Side-chain changes in a minibinder modelled against an MH1 domain-containing protein

The target was an MH1 domain-containing protein from the assassin bugs (Reduviidae), and the sequence used may represent just one of its domains.

Target sequence: MLMFRSRRNTLVKRLWKARLGGSDEEGREVRKWLLRRLAEDQLDILVTAIESRGGGSADCLLIEPVEECTSPELLCCQIWRWPDLESIKQLKKLPMCKSGVGSTCCNPYHWSRLCLPGMYTLNRLFYLLIF

The site combined strand and loop surfaces, with basic side chains set among nonpolar ones. The binder was a miniprotein of 83 residues.

Starting binder sequence: SLREALREELREARREAEEAEDARSLIRAKHRVEQAIVAVLTAATGEPPPAENLQFDYSLPLRVQFYEHIVNAEDVLEEYFGE

Folding the sequences together gives this model.
Amino acid sequence: MLMFRSRRNTLVKRLWKARLGGSDEEGREVRKWLLRRLAEDQLDILVTAIESRGGGSADCLLIEPVEECTSPELLCCQIWRWPDLESIKQLKKLPMCKSGVGSTCCNPYHWSRLCLPGMYTLNRLFYLLIF
Amino acid sequence: SLREALREELREARREAEEAEDARSLIRAKHRVEQAIVAVLTAATGEPPPAENLQFDYSLPLRVQFYEHIVNAEDVLEEYFGE
């Protein structure tokens, strides 16, 4: 008599239910691929962050870029916070993030979306108006 | 200078948020940061930014909201004043 419930599978199911966007087949496959890469402790960090909406965990989630996904931090932010996010340039790392330069923290609550599209344009206009 | 005045506002807002023991103090600190963002953008363009350009998520825990306001304010200062 054998009955097991994988804790990993439970965490994956919770993350799948919390996902945003990705209704097309390619988007669904990319999201499934990401969840299959994560170890159980990484899934724990992600579930805690998402379900508390950033209130519960300050742990970094480090996922190495690979050829199939060169910006996993962008992907995680798209999946669980901003499905319409287009570029890492729209993100700024939050102070609670302990990851260093060159590391890819994939905790979506360690990033803020920049709310001011065209910031480079504003900087240029100010420069021209002053000088 | 406007840059120095805004940096001081952000430092004071951080201190207020760090010392906050209730939601009211956090909301006040967050509002100060939001007003600083509006002030920089108004100075840059001559008019207040449209509300849709300030896409903050107000459903988040207050302390998370505060940190998101802070990094956006710092980004605006860096972009507007060139570092």
């Amino acid at each position: 008599m054998l009955m097991f419930r994988s804790r990993r599978n439970t965490l994956v199911k919770r993350l799948w239910k919390a996902r945003l966007g990705g209704s097309d087949e390619e988007g669904r496959e990319v999201r499934k691929w990401l969840l299959r890469r994560l170890a159980e402790d990484q899934l724990d960090i992600l579930v805690t962050a998402i379900e508390s909406r950033g209130g519960g965990s300050a742990d970094c989630l480090l996922i190495e870029p690979v050829e199939e996904c060169t910006s996993p931090e962008l992907l995680c932010c798209q999946i669980w916070r901003w499905p319409d996010l287009e570029s890492i340039k729209q993100l700024k790392k939050l102070p609670m993030c302990k990851s260093g330069v060159g590391s890819t923290c994939c905790n979506p609550y360690h990033w803020s979306r920049l709310c001011l599209p065209g910031m480079y344009t504003l900087n240029r206009l100010f420069y021209l108006l002053i000088f | 200078s406007l840059r120095e005045a805004l940096r001081e506002e952000l430092r004071e807002a951080r201190r207020e948020a760090e010392e906050a023991e209730d939601a009211r103090s956090l909301i006040r600190a967050k509002h100060r940061v939001e007003q600083a963002i509006v002030a920089v953008l108004t100075a840059a363009t001559g008019e207040p930014p449209p509300a849709e350009n300030l896409q903050f998520d107000y459903s988040l825990p207050l302390r998370v909201q505060f940190y998101e306001h802070i990094v956006n304010a710092e980004d605006v200062l860096e972009e507007y004043f060139g570092e």

Every structure and effect on binding described here was predicted by computation, and none was measured.

In the starting model, a binder loop lay against target R53 and C115. The binder's third helix laid Y67 and V71 over the target's nonpolar patch of L94, P95 and M96, with polar contacts to target R81, K92 and S112 alongside. Each mutant was compared with the parent sequence, meaning the highest-ranking design at that point.

Q55W+V71I was predicted to be severely damaging. Binder Q55, in the loop, had only grazed target C115, whereas V71 had rested against target K92, L94 and P95. The mutant could not be placed reliably on the target. Both changes added bulk, so crowding was a possible cause, but their effects could not be separated.

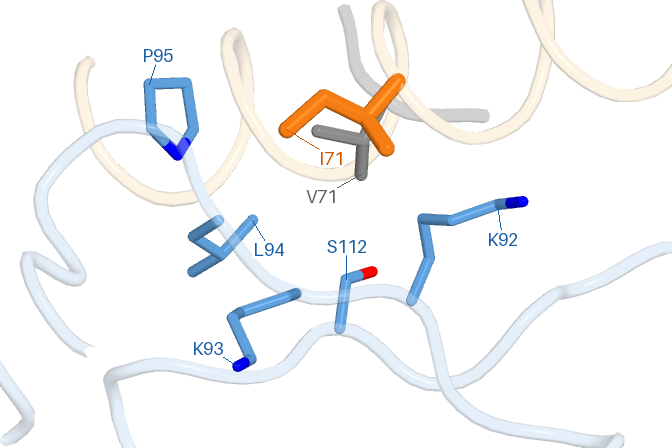
V71I overlaid on the parent's pose near target K92, L94 and P95, with the old side chain in gray, the new one in orange and target residues in blue. Throughout, dashed lines are the polar contacts of just the one model drawn; some don't hold up in repeat predictions, and the text doesn't count them.

E68L+F81N ranked far lower than the parent sequence. Binder E68, in the third helix, had formed a salt bridge with target R81 and touched target L94 and S112, while binder F81 had no lasting contact. No dependable complex emerged. Leucine cannot pair with arginine, which made the lost charge a plausible explanation.

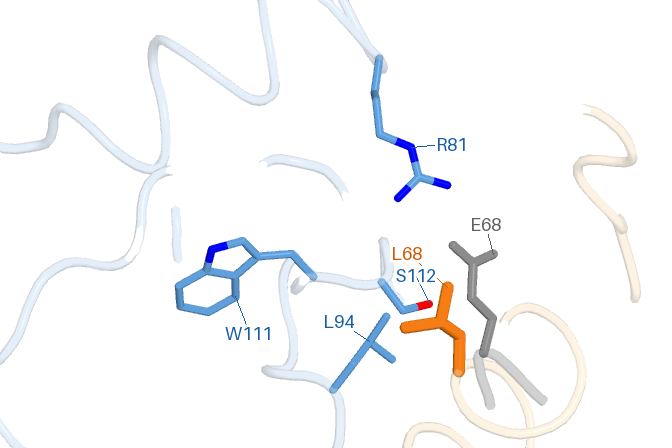
E68L overlaid on the parent's pose near target R81, L94 and S112.

With Q55E, the modelled interaction became weaker, and the binder's position became uncertain. This change kept nearly the same shape but added a negative charge. The glutamine's marginal contact with target C115 did not explain the loss.

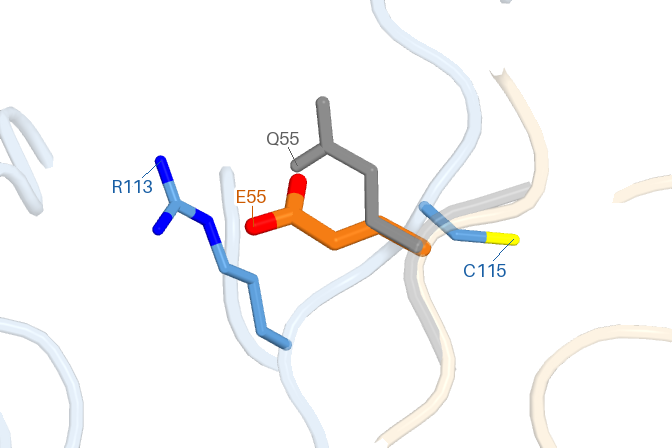
Q55E overlaid on the parent's pose near target R113 and C115.

E68L+E79D was predicted to be strongly deleterious, leaving no trustworthy binding arrangement. Binder E79, in the third helix, had made no consistent contact, and aspartate preserved its charge. Suspicion therefore fell again on removing the partner of target R81, although E68L was never tested alone.

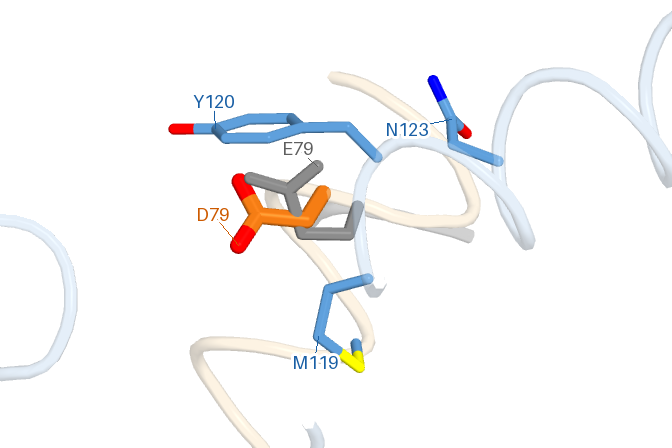
E79D overlaid on the parent's pose near target M119, Y120 and N123.

For L54F+V71I, predicted binding was greatly reduced and the complex was poorly defined. Binder loop residue L54 had only brushed target C115 and L116. The recurrence of V71I suggested little spare room against target K92, L94 and P95, though the larger phenylalanine might also have contributed.

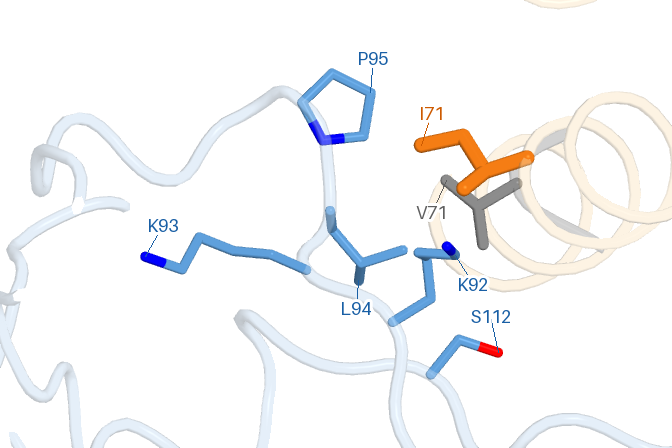
V71I overlaid on the parent's pose near target K92, L94, P95 and S112.

V64E+E79M ranked much lower and could not be positioned with confidence. Binder V64, in the third helix, had sat against target G54, while E79 had no regular partner. Glycine offers no side chain to compensate a charge, so glutamate at position 64 may have paid the cost of shedding water for little return.

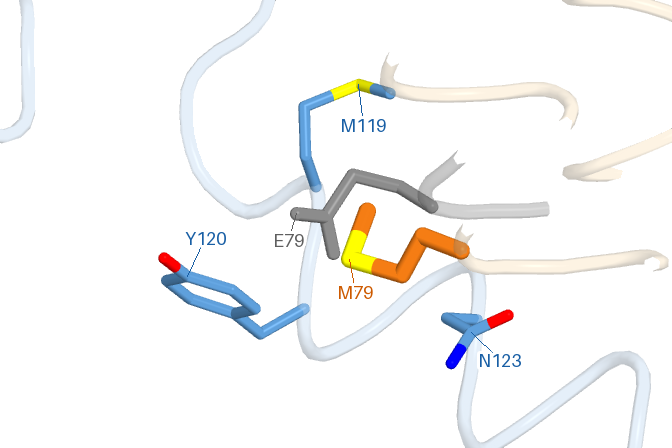
E79M overlaid on the parent's pose near target M119, Y120 and N123.

Y67N+F81K was predicted to be damaging. The ring of binder Y67 had covered target P95 and M96, whereas binder F81 had stayed clear of the target. The mutant's placement was unreliable, probably because a small polar asparagine could not supply the same nonpolar surface.

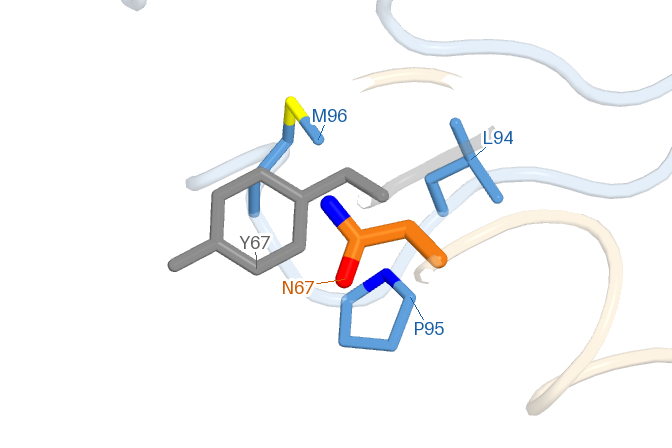
Y67N near target L94, P95 and M96.

V64L+F81K was predicted to be advantageous and became the parent sequence. Binder L64 kept the contact with target G54 and also reached target M96, while binder K81 remained out of contact. Binder L60 gained target Y109, but L60 and P61 loosened from target R53, and E68 lost its salt bridge. The longer nonpolar side chain at 64 was the likelier source of the gain, though it was not isolated.

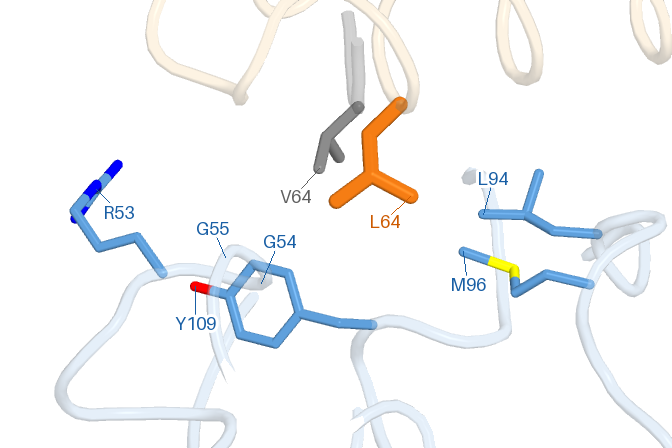
V64L near target G54, L94, M96 and Y109.

F56T+P61W made the modelled interaction much weaker, with no credible complex. In the binder loop, F56 had leaned on target C115, and P61 had skimmed target R53, G54 and G55. Losing the aromatic ring or replacing a rigid proline with a bulky tryptophan could each have disturbed this loop.

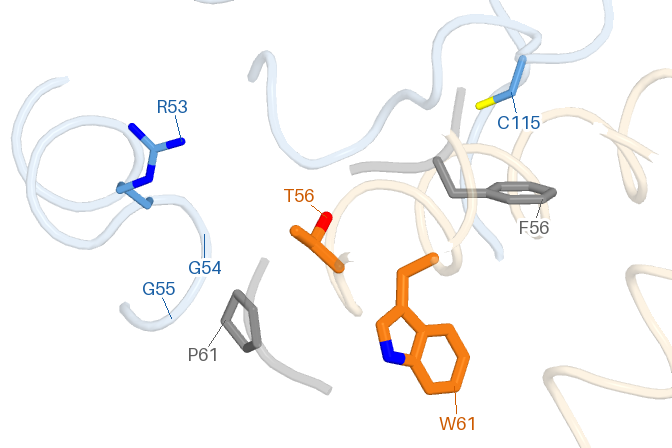
P61W and F56T overlaid on the parent's pose near target R53, G54, G55 and C115.

N72F+K81E was predicted to be neutral and was not carried forward. Phenylalanine at 72, in the third helix, retained asparagine's contacts with target L114 and L116 but gave up its hydrogen bond to the target C115 backbone. Binder position 81 still had no partner. The binder moved, and its S59, D75 and E78 lost contacts with target R53, L114 and K92, respectively. Nonpolar contact with the leucines may have offset these losses.

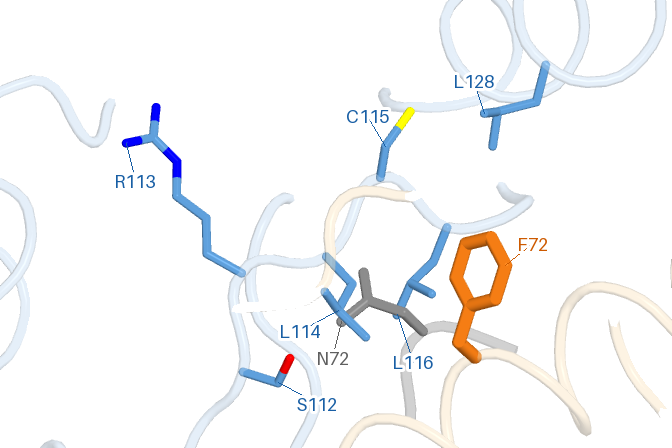
N72F near target L114, C115 and L116.

With D57N+L64D, predicted binding was sharply reduced and the binder's placement was unresolved. In this parent, binder loop residue D57 had formed a salt bridge with target R81, and L64 had touched target G54 and M96. The mutant removed a paired charge and introduced one against an uncharged surface, and either could have been costly.

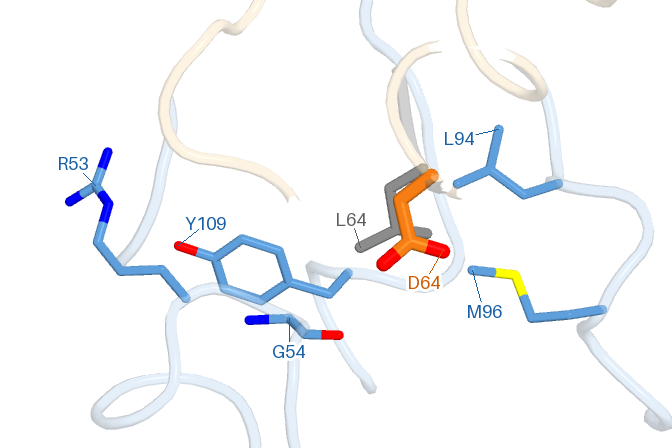
L64D overlaid on the parent's pose near target G54, L94, M96 and Y109.

E68D+V71A was predicted to be highly deleterious. Binder E68 had only lightly contacted target L94 and S112, and D68 formed a hydrogen bond to S112. However, A71 merely grazed target K92, S112 and L114, losing valine's seat on L94 and P95. The binder shifted, and its S59 lost the hydrogen bond to target R53. The new polar contact apparently could not make up for the lost packing.

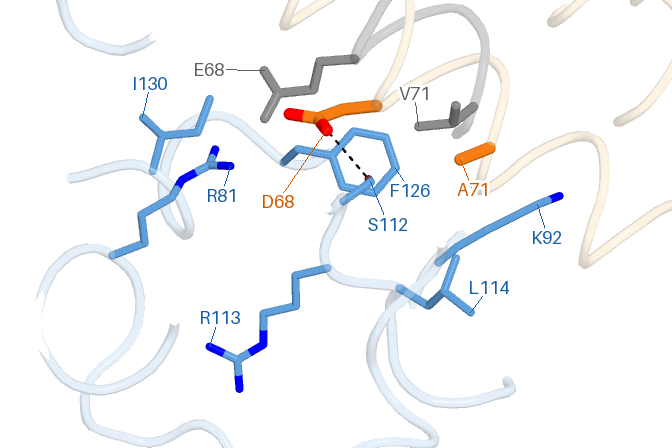
V71A and E68D near target R81, K92, S112 and L114.

D57E+E79S ranked higher and replaced the parent sequence. Binder E57 preserved the salt bridge with target R81 using a longer side chain. Where E79 had scarcely reached target M119, S79 lay against target G118 and hydrogen-bonded to the M119 backbone, although binder E78 lost its bridge to target K92. A small hydroxyl group may suit close approach to a backbone, but the gain belonged to the pair.

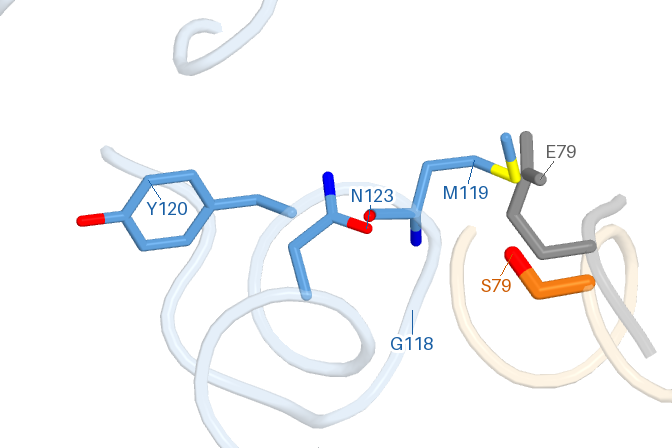
E79S near target G118, M119 and Y120.

F56D was predicted to be very damaging. Phenylalanine had rested on target C115 and L116, whereas aspartate kept no stable contact. The binder moved and its L41 left target P117, and a restored bridge from binder E68 to target R81 did not compensate. This single change suggested that the nonpolar ring helped anchor the loop.

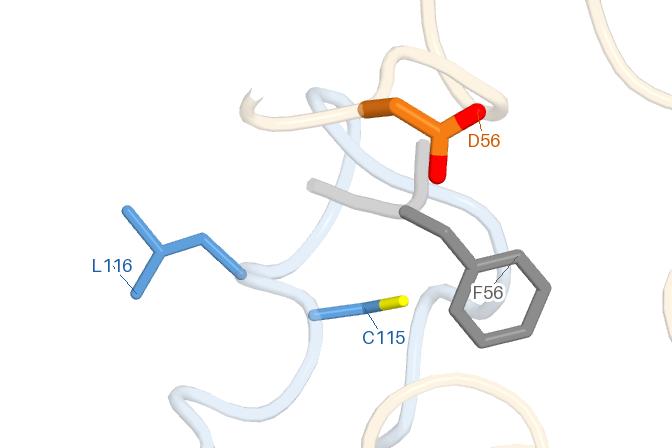
F56D near target C115 and L116.

Q55H improved predicted binding and was carried forward. In place of glutamine's faint contact with target C115, histidine lay against target R113. As the binder resettled, its T45 met target P117, and its N53 touched target L116 and formed a backbone-to-backbone hydrogen bond with it. Binder P61, L64 and V76 lost contacts with target G54, M96 and L116, respectively. A compact ring can stack with arginine, which may have favored this arrangement.

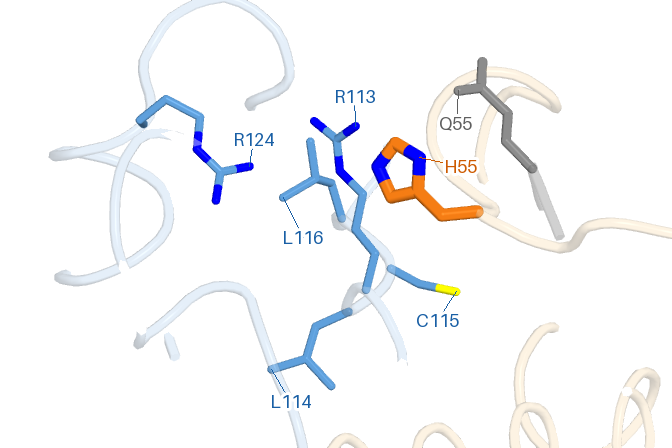
Q55H near target R113, C115 and L116.

A44P ranked far lower. Neither alanine nor proline at this position in the binder's second helix made lasting contact, but neighboring T45 lost target P117. Proline lacks the backbone NH that helical hydrogen bonding needs, so the harm probably came indirectly through a distorted helix.

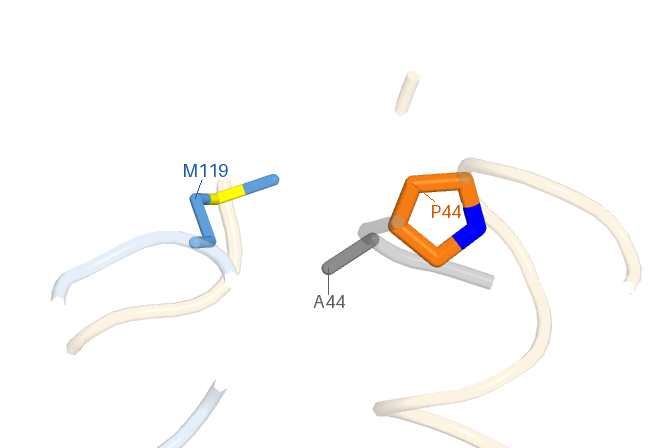
A44P near target M119, with the parent binder overlaid on the mutant's pose.

With L60F+Y67R, the modelled interaction became far weaker and no reliable complex was obtained. Binder loop residue L60 had lain against target R53 and Y109, and Y67 against target P95 and M96. Phenylalanine may have crowded the first spot, while arginine brought charge to the nonpolar second, and their shares of the loss remained unknown.

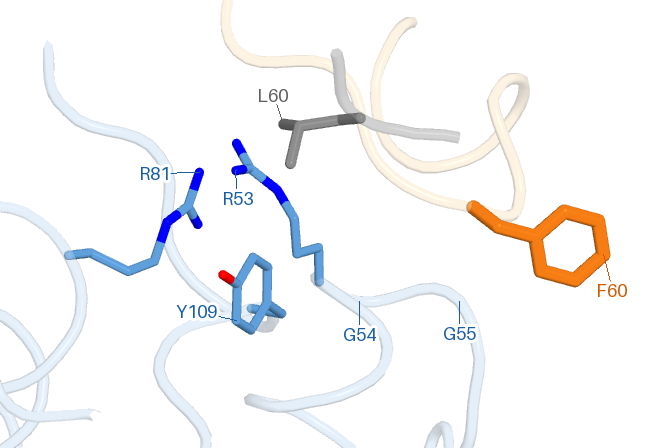
L60F overlaid on the parent's pose near target R53, R81 and Y109.

The best design overall carried Q55H+D57E+V64L+E79S+F81K. It ranked far higher than the starting binder, and its interface was predicted with confidence.

Final binder sequence: SLREALREELREARREAEEAEDARSLIRAKHRVEQAIVAVLTAATGEPPPAENLHFEYSLPLRLQFYEHIVNAEDVLESYKGE

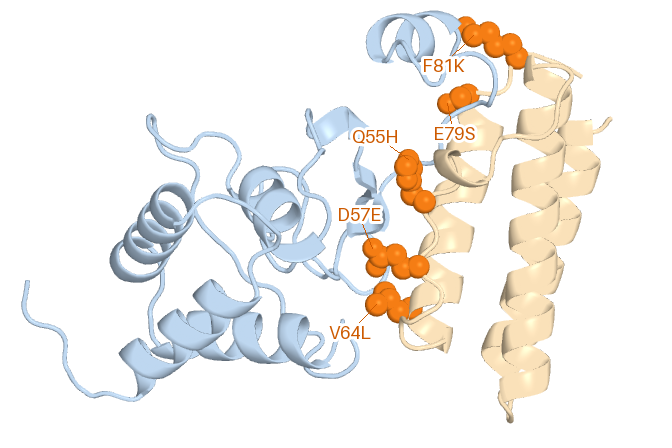
The final complex, with the target in pale blue, the binder in pale orange and side chains that differ from the start as orange spheres.

For this target, the predictions favored a binder with well-fitted nonpolar side chains: F56 on target C115, L60 on target R53 and Y109, L64 on target G54 and Y109, Y67 on target P95 and M96, and V71 on target K92, L94 and P95. They also favored histidine at binder position 55, beside target R113, and an intact second helix presenting L41 and T45 to target P117.

Around these, the favored model paired acidic binder residues with basic target ones, E57 and E68 with R81 and E78 with K92. Binder S59 hydrogen-bonded to target R53, and binder N53 and N72 to the target backbone between R113 and P117, although a mutant with phenylalanine at 72 was predicted to be tolerated. Serine at 79 was supported less firmly, since it arrived in a pair and was not among the final model's contacts.

The clearest things to avoid, according to the predictions, were acidic residues at binder positions 55 and 56 and proline at 44. Paired changes also argued, with less certainty, against acids at 64, leucine at 68, loss of the ring at 67, and either isoleucine or alanine in place of V71.